# Shaping an antibody interface against the scorpion toxin RjAa17f

RjAa17f is a putative beta-neurotoxin from the scorpion Rhopalurus junceus. The site considered here combines tyrosine-rich strands, a short helical segment and neighboring loops, and the binder is an antibody Fv.

Target sequence: KEGYPMGRNGCKIPCAINDNICKTECQAKWKQSDGYCYSPGMSCYCTNLPEDAEVWDFSNIKCRG

Starting Fv: VH: QITLKESGPTLVKPTQTLTLTCTFSGFSMTFGDVMVSWIRQPPGKALEWLASIWWNDNKYNNPSLKSRLTVTKDTSKNQVVLTMTNMDPVDTATYYCARSQEGSRPSLAFDVWGQGTLVTVSS VL: DIQMTQSPSSLSTSVGDRVTITCRASQGIRKHLAWYQQKPGKAPKLLIYAASSLQSGVASRFSGSGSGTDFTFTISSLQPEDVATYFCQQDDGDPETFGQGTKLEIK

Predicted complex (target, then binder):
């Protein structure tokens, strides 16, 4: 599974160009995951997630902020 | 249902400033990770991205043209405006506005395009 | 800037044939690649996004594959209405950039 990780406010986690920050954010939530910065969208994206991982959902936006 | 339409002058003289307006319907730029972009295509040549504006007013210009481009929006009028200074005959192209909507997958492909407007730059 | 190089630049083939067009990026772009169809005098139409995802309303004979630097676009059985120019586009980095296009014709 893949998806955008959420911060505490339910929003996507912002980034500029640094993939390592996003890899760290993904692995903090899911130890065996990977991650990168999707630069055009300026948001971190996680890969290799467990199927039950809760990721940002466009159809049910919980972002407050 | 979702439409975009470009409007503005079709003939511009060298050194003048071009202003194009993209009027859209069927979606809103008040929320929802929506981006409207300007893309141009010289006759018989490749598409070139010019500038983009996000729903939250974040703006991005093609670095090769950045000093010439200004993009703004008026959310209440469903309009995005491109201003391009110091026009030159090499800027003759069809100008498009297009929408990207980021869903749950990372993609900013342009899923809806305006019909385009040909802008000719000649003396 | 990330350069996108398409091959071939033009192609002439027969109705019913399998068509393959390739796109190569000057650096890794993961799966952030889209394919467009453009007919003369018309705006581009999105066919494939995220390398392999079929856009809603697009015929299933169109497909895409690849990741990293090498990507392939396929028409499984060419139809007369598929005569057009096809472009790839990367959306991994700024600026977003397009391939030079492949003009597809019927023999």
């Amino acid at each position: 599974k893949e998806g955008y990780p959420m911060g505490r406010n339910g929003c996507k986690i912002p980034c500029a160009i640094n993939d390592n920050i996003c890899k760290t954010e993904c692995q903090a939530k899911w130890k065996q995951s990977d991650g990168y910065c999707y630069s055009p969208g300026m948001s971190c994206y996680c890969t290799n997630l467990p199927e039950d991982a809760e990721v940002w959902d466009f159809s049910n936006i919980k972002c407050r902020g | 249902q979702i439409t975009l339409k470009e409007s503005g002058p079709t003939l511009v003289k060298p050194t003048q400033t071009l202003t194009l307006t993209c009027t859209f319907s069927g979606f809103s730029m008040t929320f929802g990770d929506v981006m409207v972009s300007w893309i141009r295509q010289p006759p018989g040549k490749a598409l070139e991205w010019l500038a983009s504006i996000w729903w939250n007013d974040n703006k991005y210009n093609n670095p090769s043209l950045k000093s010439r481009l200004t993009v703004t929006k008026d959310t209440s009028k469903n309009q995005v405006v491109l201003t391009m200074t110091n026009m030159d005959p090499v800027d003759t192209a069809t100008y498009y506005c297009a929408r990207s909507q980021e869903g749950s997958r990372p993609s900013l492909a342009f899923d809806v395009w305006g019909q385009g407007t040909l802008v000719t730059v000649s003396s | 800037d990330i350069q996108m190089t398409q091959s071939p630049s033009s192609l002439s083939t027969s109705v019913g044939d399998r068509v393959t067009i390739t796109c190569r990026a000057s650096q890794g772009i993961r799966k952030h690649l889209a394919w467009y169809q453009q007919k003369p005098g018309k705006a581009p139409k999105l066919l494939i996004y995220a390398a392999s995802s079929l856009q809603s309303g697009v015929a299933s004979r169109f497909s895409g594959s690849g990741s990293g630097t090498d990507f392939t676009f396929t028409i499984s059985s060419l139809q007369p209405e598929d005569v057009a120019t096809y472009f790839c586009q990367q959306d991994d980095g700024d600026p977003e950039t397009f391939g030079q296009g492949t003009k597809l014709e019927i023999k």

On the toxin, the strands supply Y36, Y38, M42 and Y45, the helical segment runs from S39 through P40 to G41, and the loops contribute Y4, K12, W56, D57, F58 and I61. Antibody residues carry the prefix VH or VL and are numbered sequentially along each chain; residues without a prefix belong to the toxin.

All structures and binding effects are computed, not measured. Each mutant is compared with the parent, meaning the best design at that point.

## The CDR3 loops and the toxin's aromatic face

VH S104N alters a CDR-H3 serine that hydrogen bonds to the backbone of F58. The mutant is predicted to bind more tightly and becomes the parent. Asparagine keeps that bond while also packing against D57 and hydrogen bonding to it. Its longer amide side chain probably helps by reaching both loop residues at once.

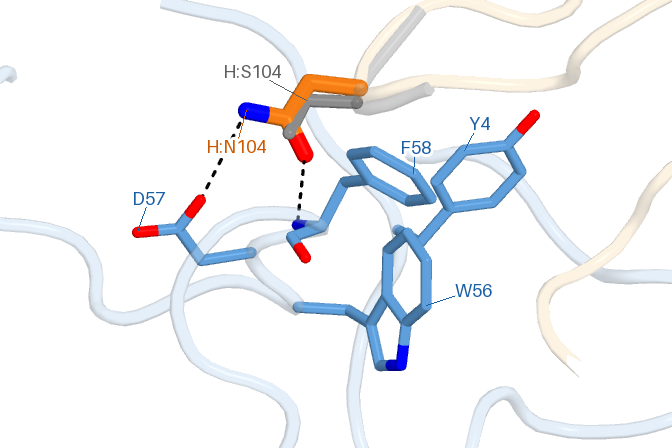
VH S104N near toxin Y4, W56, D57 and F58, with the old side chain in gray, the new one in orange and toxin residues in blue. Dashes in these pictures mark polar contacts in a single prediction; the text goes by what most predictions agree on, which may be fewer bonds.

In CDR-L3, VL D91 hydrogen bonds to Y38 through both backbone and side chain. The swap VL D91G is predicted to be damaging, so aspartate stays. Glycine retains only the backbone bond, and a new contact between VH D33 and W56 does not make up the difference. The missing carboxylate is a likely cause, perhaps along with a more flexible loop.

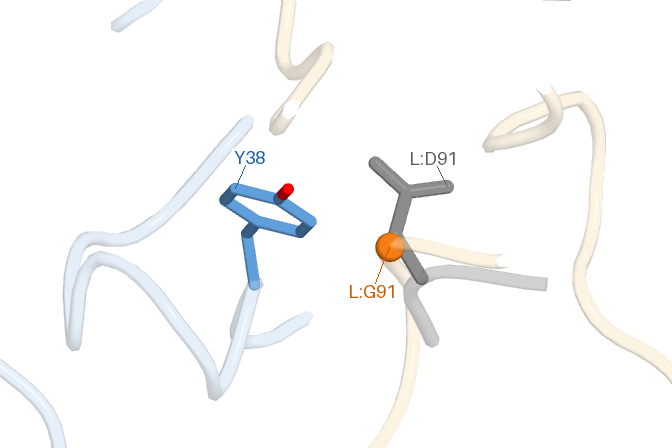
VL D91G beside toxin Y38.

VH E102D shortens a glutamate that forms a salt bridge with K12 and both touches and hydrogen bonds to Y4. Predicted binding weakens, and the parent is kept. Aspartate makes the same interactions, so the contacts alone do not explain the loss; the shorter side chain may reach its partners with poorer geometry.

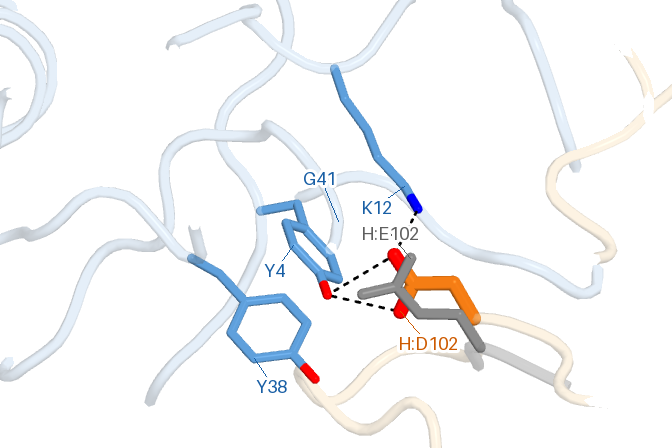
VH E102D among toxin Y4, K12, Y38 and G41.

VH N104H replaces the asparagine linking D57 and the F58 backbone. This mutant is predicted to bind more weakly and is set aside. Histidine only grazes Y4, Y45, D57 and F58. Although its ring can form hydrogen bonds, it apparently cannot place them where the amide does.

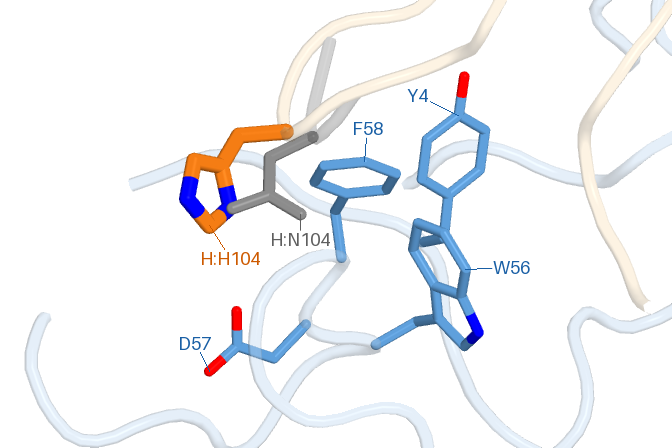
VH N104H with toxin Y4, W56, D57 and F58.

## The helical segment and the surrounding loops

VH L108 rests against Y38 and P40. Enlarging it with VH L108W is predicted to be damaging, and leucine remains. Tryptophan touches Y38, P40 and G41 and makes a backbone hydrogen bond to Y38. Elsewhere, VH W54 meets P40 and the VL D92 backbone bonds to S39. These added contacts do not account for the result, though fitting the bulky indole may strain its surroundings.

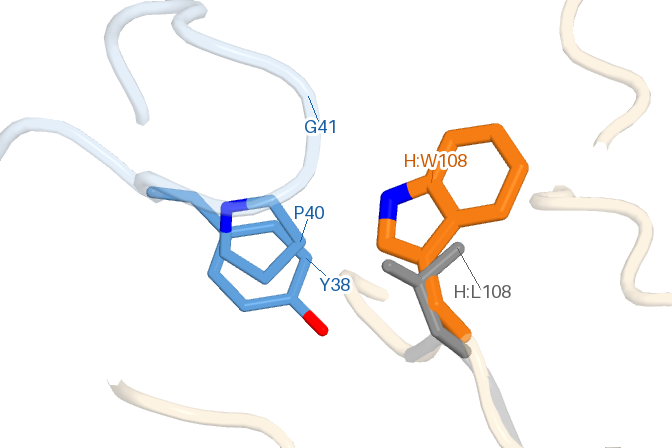
VH L108W next to toxin Y38, P40 and G41.

VL D94Y changes a CDR-L3 aspartate that has no lasting contact with the toxin. The swap is predicted to be advantageous and is carried forward. Tyrosine lies against P40 and hydrogen bonds to its backbone, while the VH R105 backbone gains a bond to Y4. Aromatic rings pair well with proline, which plausibly turns an idle position into a useful one.

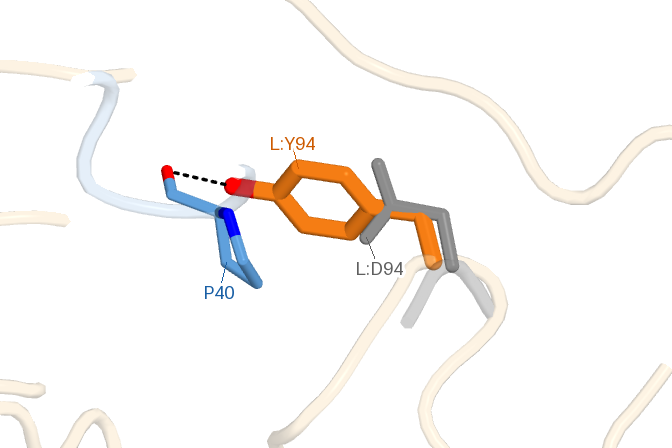
VL D94Y beside toxin P40.

Back in CDR-H3, VH P106L replaces a proline nestled among Y4, Y38 and Y45. Weaker binding is predicted, so proline is retained. Leucine still touches Y38 and Y45, and its backbone bonds to Y4. The VH R105 backbone loses its own bond to Y4, while that of VH G103 gains one to K12. This reshuffling suggests that proline sets the loop's shape as well as fitting the tyrosines.

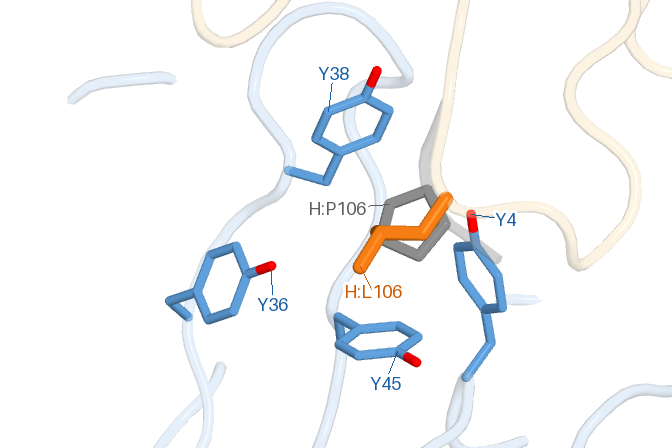
VH P106L among toxin Y4, Y36, Y38 and Y45.

The double mutant VH G32I/R105I changes a CDR-H1 glycine that brushes F58 and a CDR-H3 arginine whose backbone bonds to Y4. It is predicted to bind more tightly, and both swaps enter the parent. The new contacts are faint: VH I32 skims F58 and I61, and VH I105 skims Y4. They offer no clear explanation, and neither swap can be credited alone.

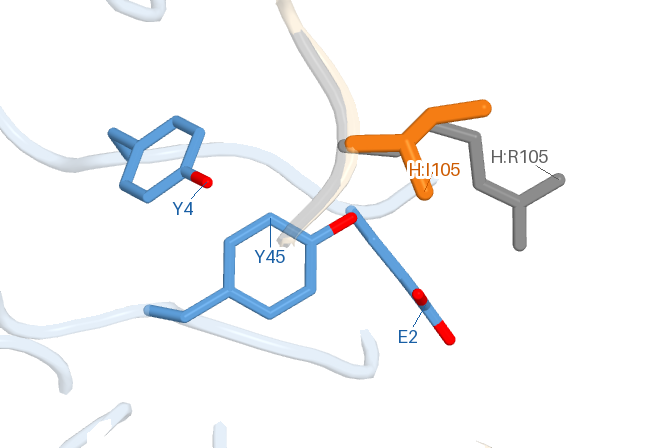
The VH R105I swap near toxin E2, Y4 and Y45.

VH L108F/VL Y94F alters two residues that touch P40. The leucine also contacts Y38 through packing and a backbone hydrogen bond, and the tyrosine bonds to the P40 backbone. Predicted binding is about the same, and the parent stands. VH F108 keeps the leucine's contacts and adds G41, while VL F94 stays on P40 without the hydrogen bond. VH W54 trades its G41 contact for a bond to the P40 backbone. The tyrosine hydroxyl may be dispensable, but the swaps could also offset each other.

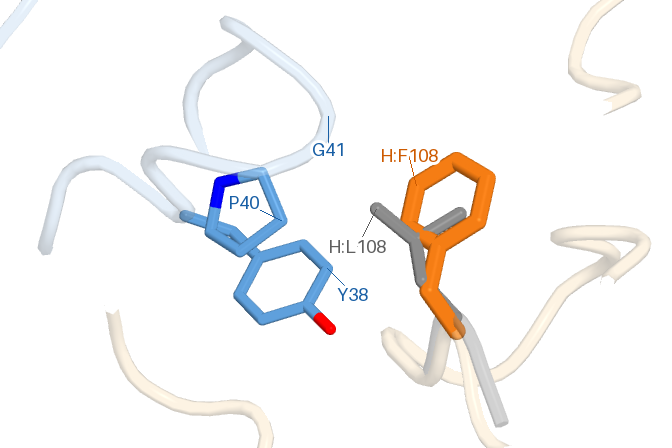
The VH L108F swap with toxin Y38, P40 and G41.

VL E96F replaces a CDR-L3 glutamate that does not consistently reach the toxin. Tighter binding is predicted, making this mutant the parent. Phenylalanine settles against P40, probably covering more of its nonpolar ring, a surface to which a carboxylate has little to offer.

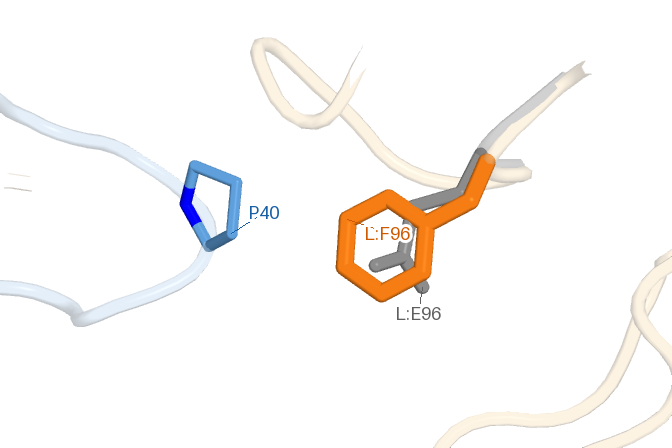
VL E96F beside toxin P40.

In CDR-H2, VH Y60 makes only glancing contact with M42. VH Y60H is predicted to be tolerated, without a gain, and is not adopted. Histidine has no stable toxin contact, which suggests that this position contributes little.

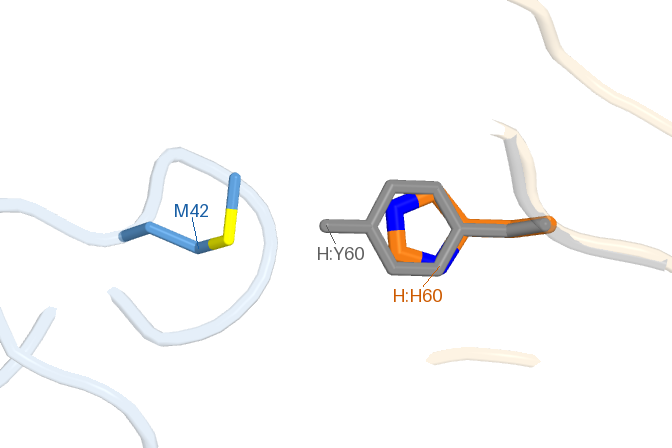
VH Y60H near toxin M42.

VH L108V trims the leucine that sits on Y38 and P40 and bonds to Y38 through its backbone. Predicted binding is essentially unchanged, and the parent keeps leucine. Valine preserves the backbone bond and the P40 contact but no longer packs against Y38. Meanwhile, VH W54 meets P40, and a backbone bond from VH I105 to Y4, present in the current parent, disappears. The position seems to accept several hydrophobic sizes, with tryptophan beyond its limit.

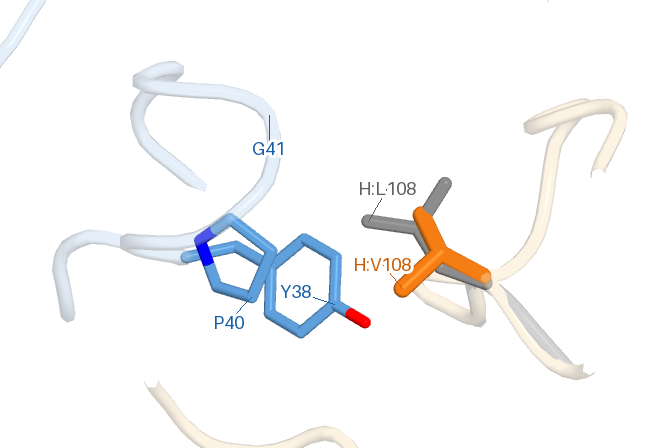
VH L108V alongside toxin Y38, P40 and G41.

## The D57 loop and the strand tyrosines

VH N104L puts a nonpolar residue of similar size in place of the asparagine bonded to D57 and the F58 backbone. The swap is predicted to be damaging and is dropped. Leucine lies against W56, D57 and F58 but makes neither hydrogen bond. Taken with serine and histidine, this implies that well-placed polar groups matter more here than filling space.

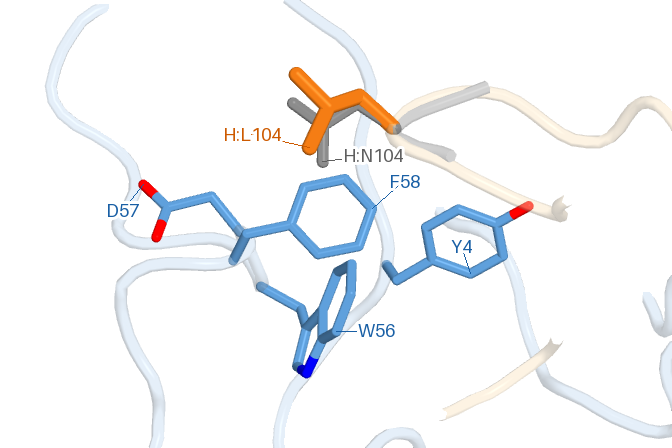
VH N104L near toxin Y4, W56, D57 and F58.

In CDR-L1, VL H32 hydrogen bonds to Y36 and leans on both Y36 and Y38. VL H32M is predicted to bind about as well as the parent, which is retained. Methionine touches both rings without the hydrogen bond, and VH N104 loses its bond to D57. Flexible nonpolar packing may be an adequate substitute for what histidine provides.

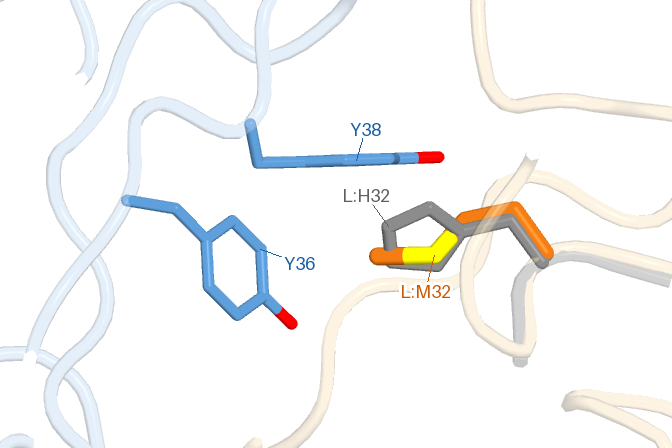
VL H32M beside toxin Y36 and Y38.

VL H32V exchanges the same histidine, with its contacts to Y36 and Y38, for a short branched residue. The predicted effect is again neutral, and histidine stays. Valine reaches only Y38, while VH I32 gains contact with W56. Also lost are VH E102 packing against Y4, the VH N104 bond to D57 and the VL-adjacent backbone bond from VH L108 to Y38. The contacts do not explain why this costs so little, but both swaps suggest that the bond to Y36 is optional.

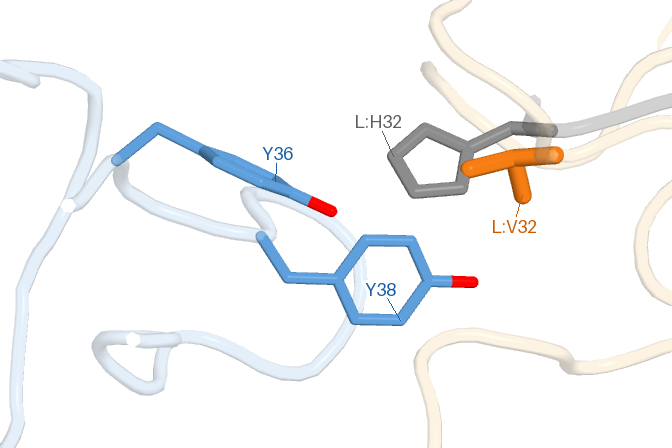
VL H32V with toxin Y36 and Y38.

VH P106L/VL D91Y changes the proline lying among Y4, Y38 and Y45 together with the aspartate whose side chain and backbone bond to Y38. The mutant is predicted to bind far more weakly and is rejected. VH L106 merely brushes E2, Y4, Y36 and Y45, and VL Y91 keeps only the backbone bond. VH E102 leaves Y38, and the bonds from VH N104 to D57 and VH I105 to Y4 vanish. New contacts from VH I32 to W56 and VH W54 to P40 do not compensate. Disturbing two partners of Y38 probably unsettles the center of the interface, although the share due to VL D91Y is not isolated.

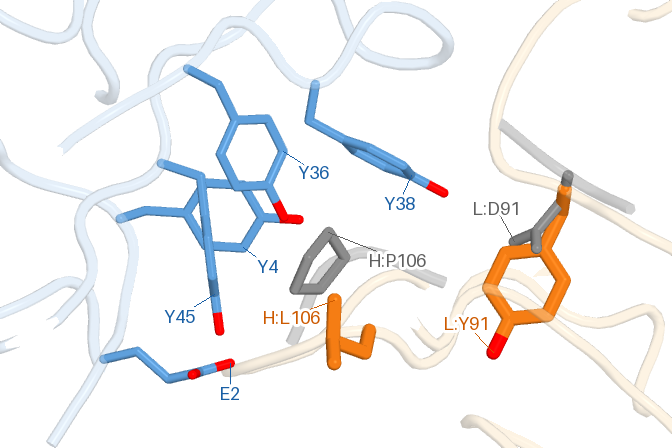
VH P106L/VL D91Y among toxin E2, Y4, Y36, Y38 and Y45.

## The interface as a whole

The best design carries VH G32I/S104N/R105I and VL D94Y/E96F. It is predicted to bind far more tightly than the starting Fv, and its interface is modelled with confidence.

Final Fv: VH: QITLKESGPTLVKPTQTLTLTCTFSGFSMTFIDVMVSWIRQPPGKALEWLASIWWNDNKYNNPSLKSRLTVTKDTSKNQVVLTMTNMDPVDTATYYCARSQEGNIPSLAFDVWGQGTLVTVSS VL: DIQMTQSPSSLSTSVGDRVTITCRASQGIRKHLAWYQQKPGKAPKLLIYAASSLQSGVASRFSGSGSGTDFTFTISSLQPEDVATYFCQQDDGYPFTFGQGTKLEIK

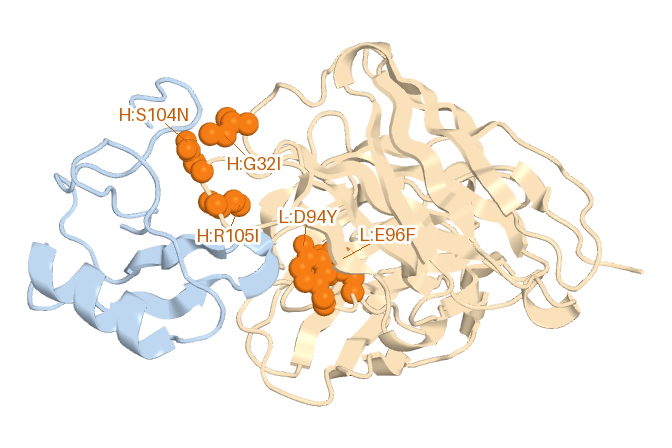
The final complex, with the toxin in pale blue, the Fv in pale orange and side chains that differ from the start as orange spheres.

The predictions favor a binder that meets the toxin's tyrosines precisely: proline at VH 106 among Y4, Y38 and Y45, aspartate at VL 91 bonding to Y38, and glutamate at VH 102 reaching Y4. At VH 104 they favor asparagine, whose amide engages both D57 and the F58 backbone. Salt bridges from VH D33 to K12 and VL R30 to D19 also appear in the model, though no mutant tests them.

Around P40, the preference is for aromatic residues over acidic ones at VL 94 and VL 96, with a moderately sized hydrophobic residue at VH 108. The isoleucines at VH 32 and VH 105 are favored as a pair, while VL 32 and VH 60 allow some variation. The changes to avoid, on these predictions, are tryptophan at VH 108, histidine or leucine at VH 104, a shorter acid at VH 102, leucine at VH 106 and loss of the VL 91 carboxylate.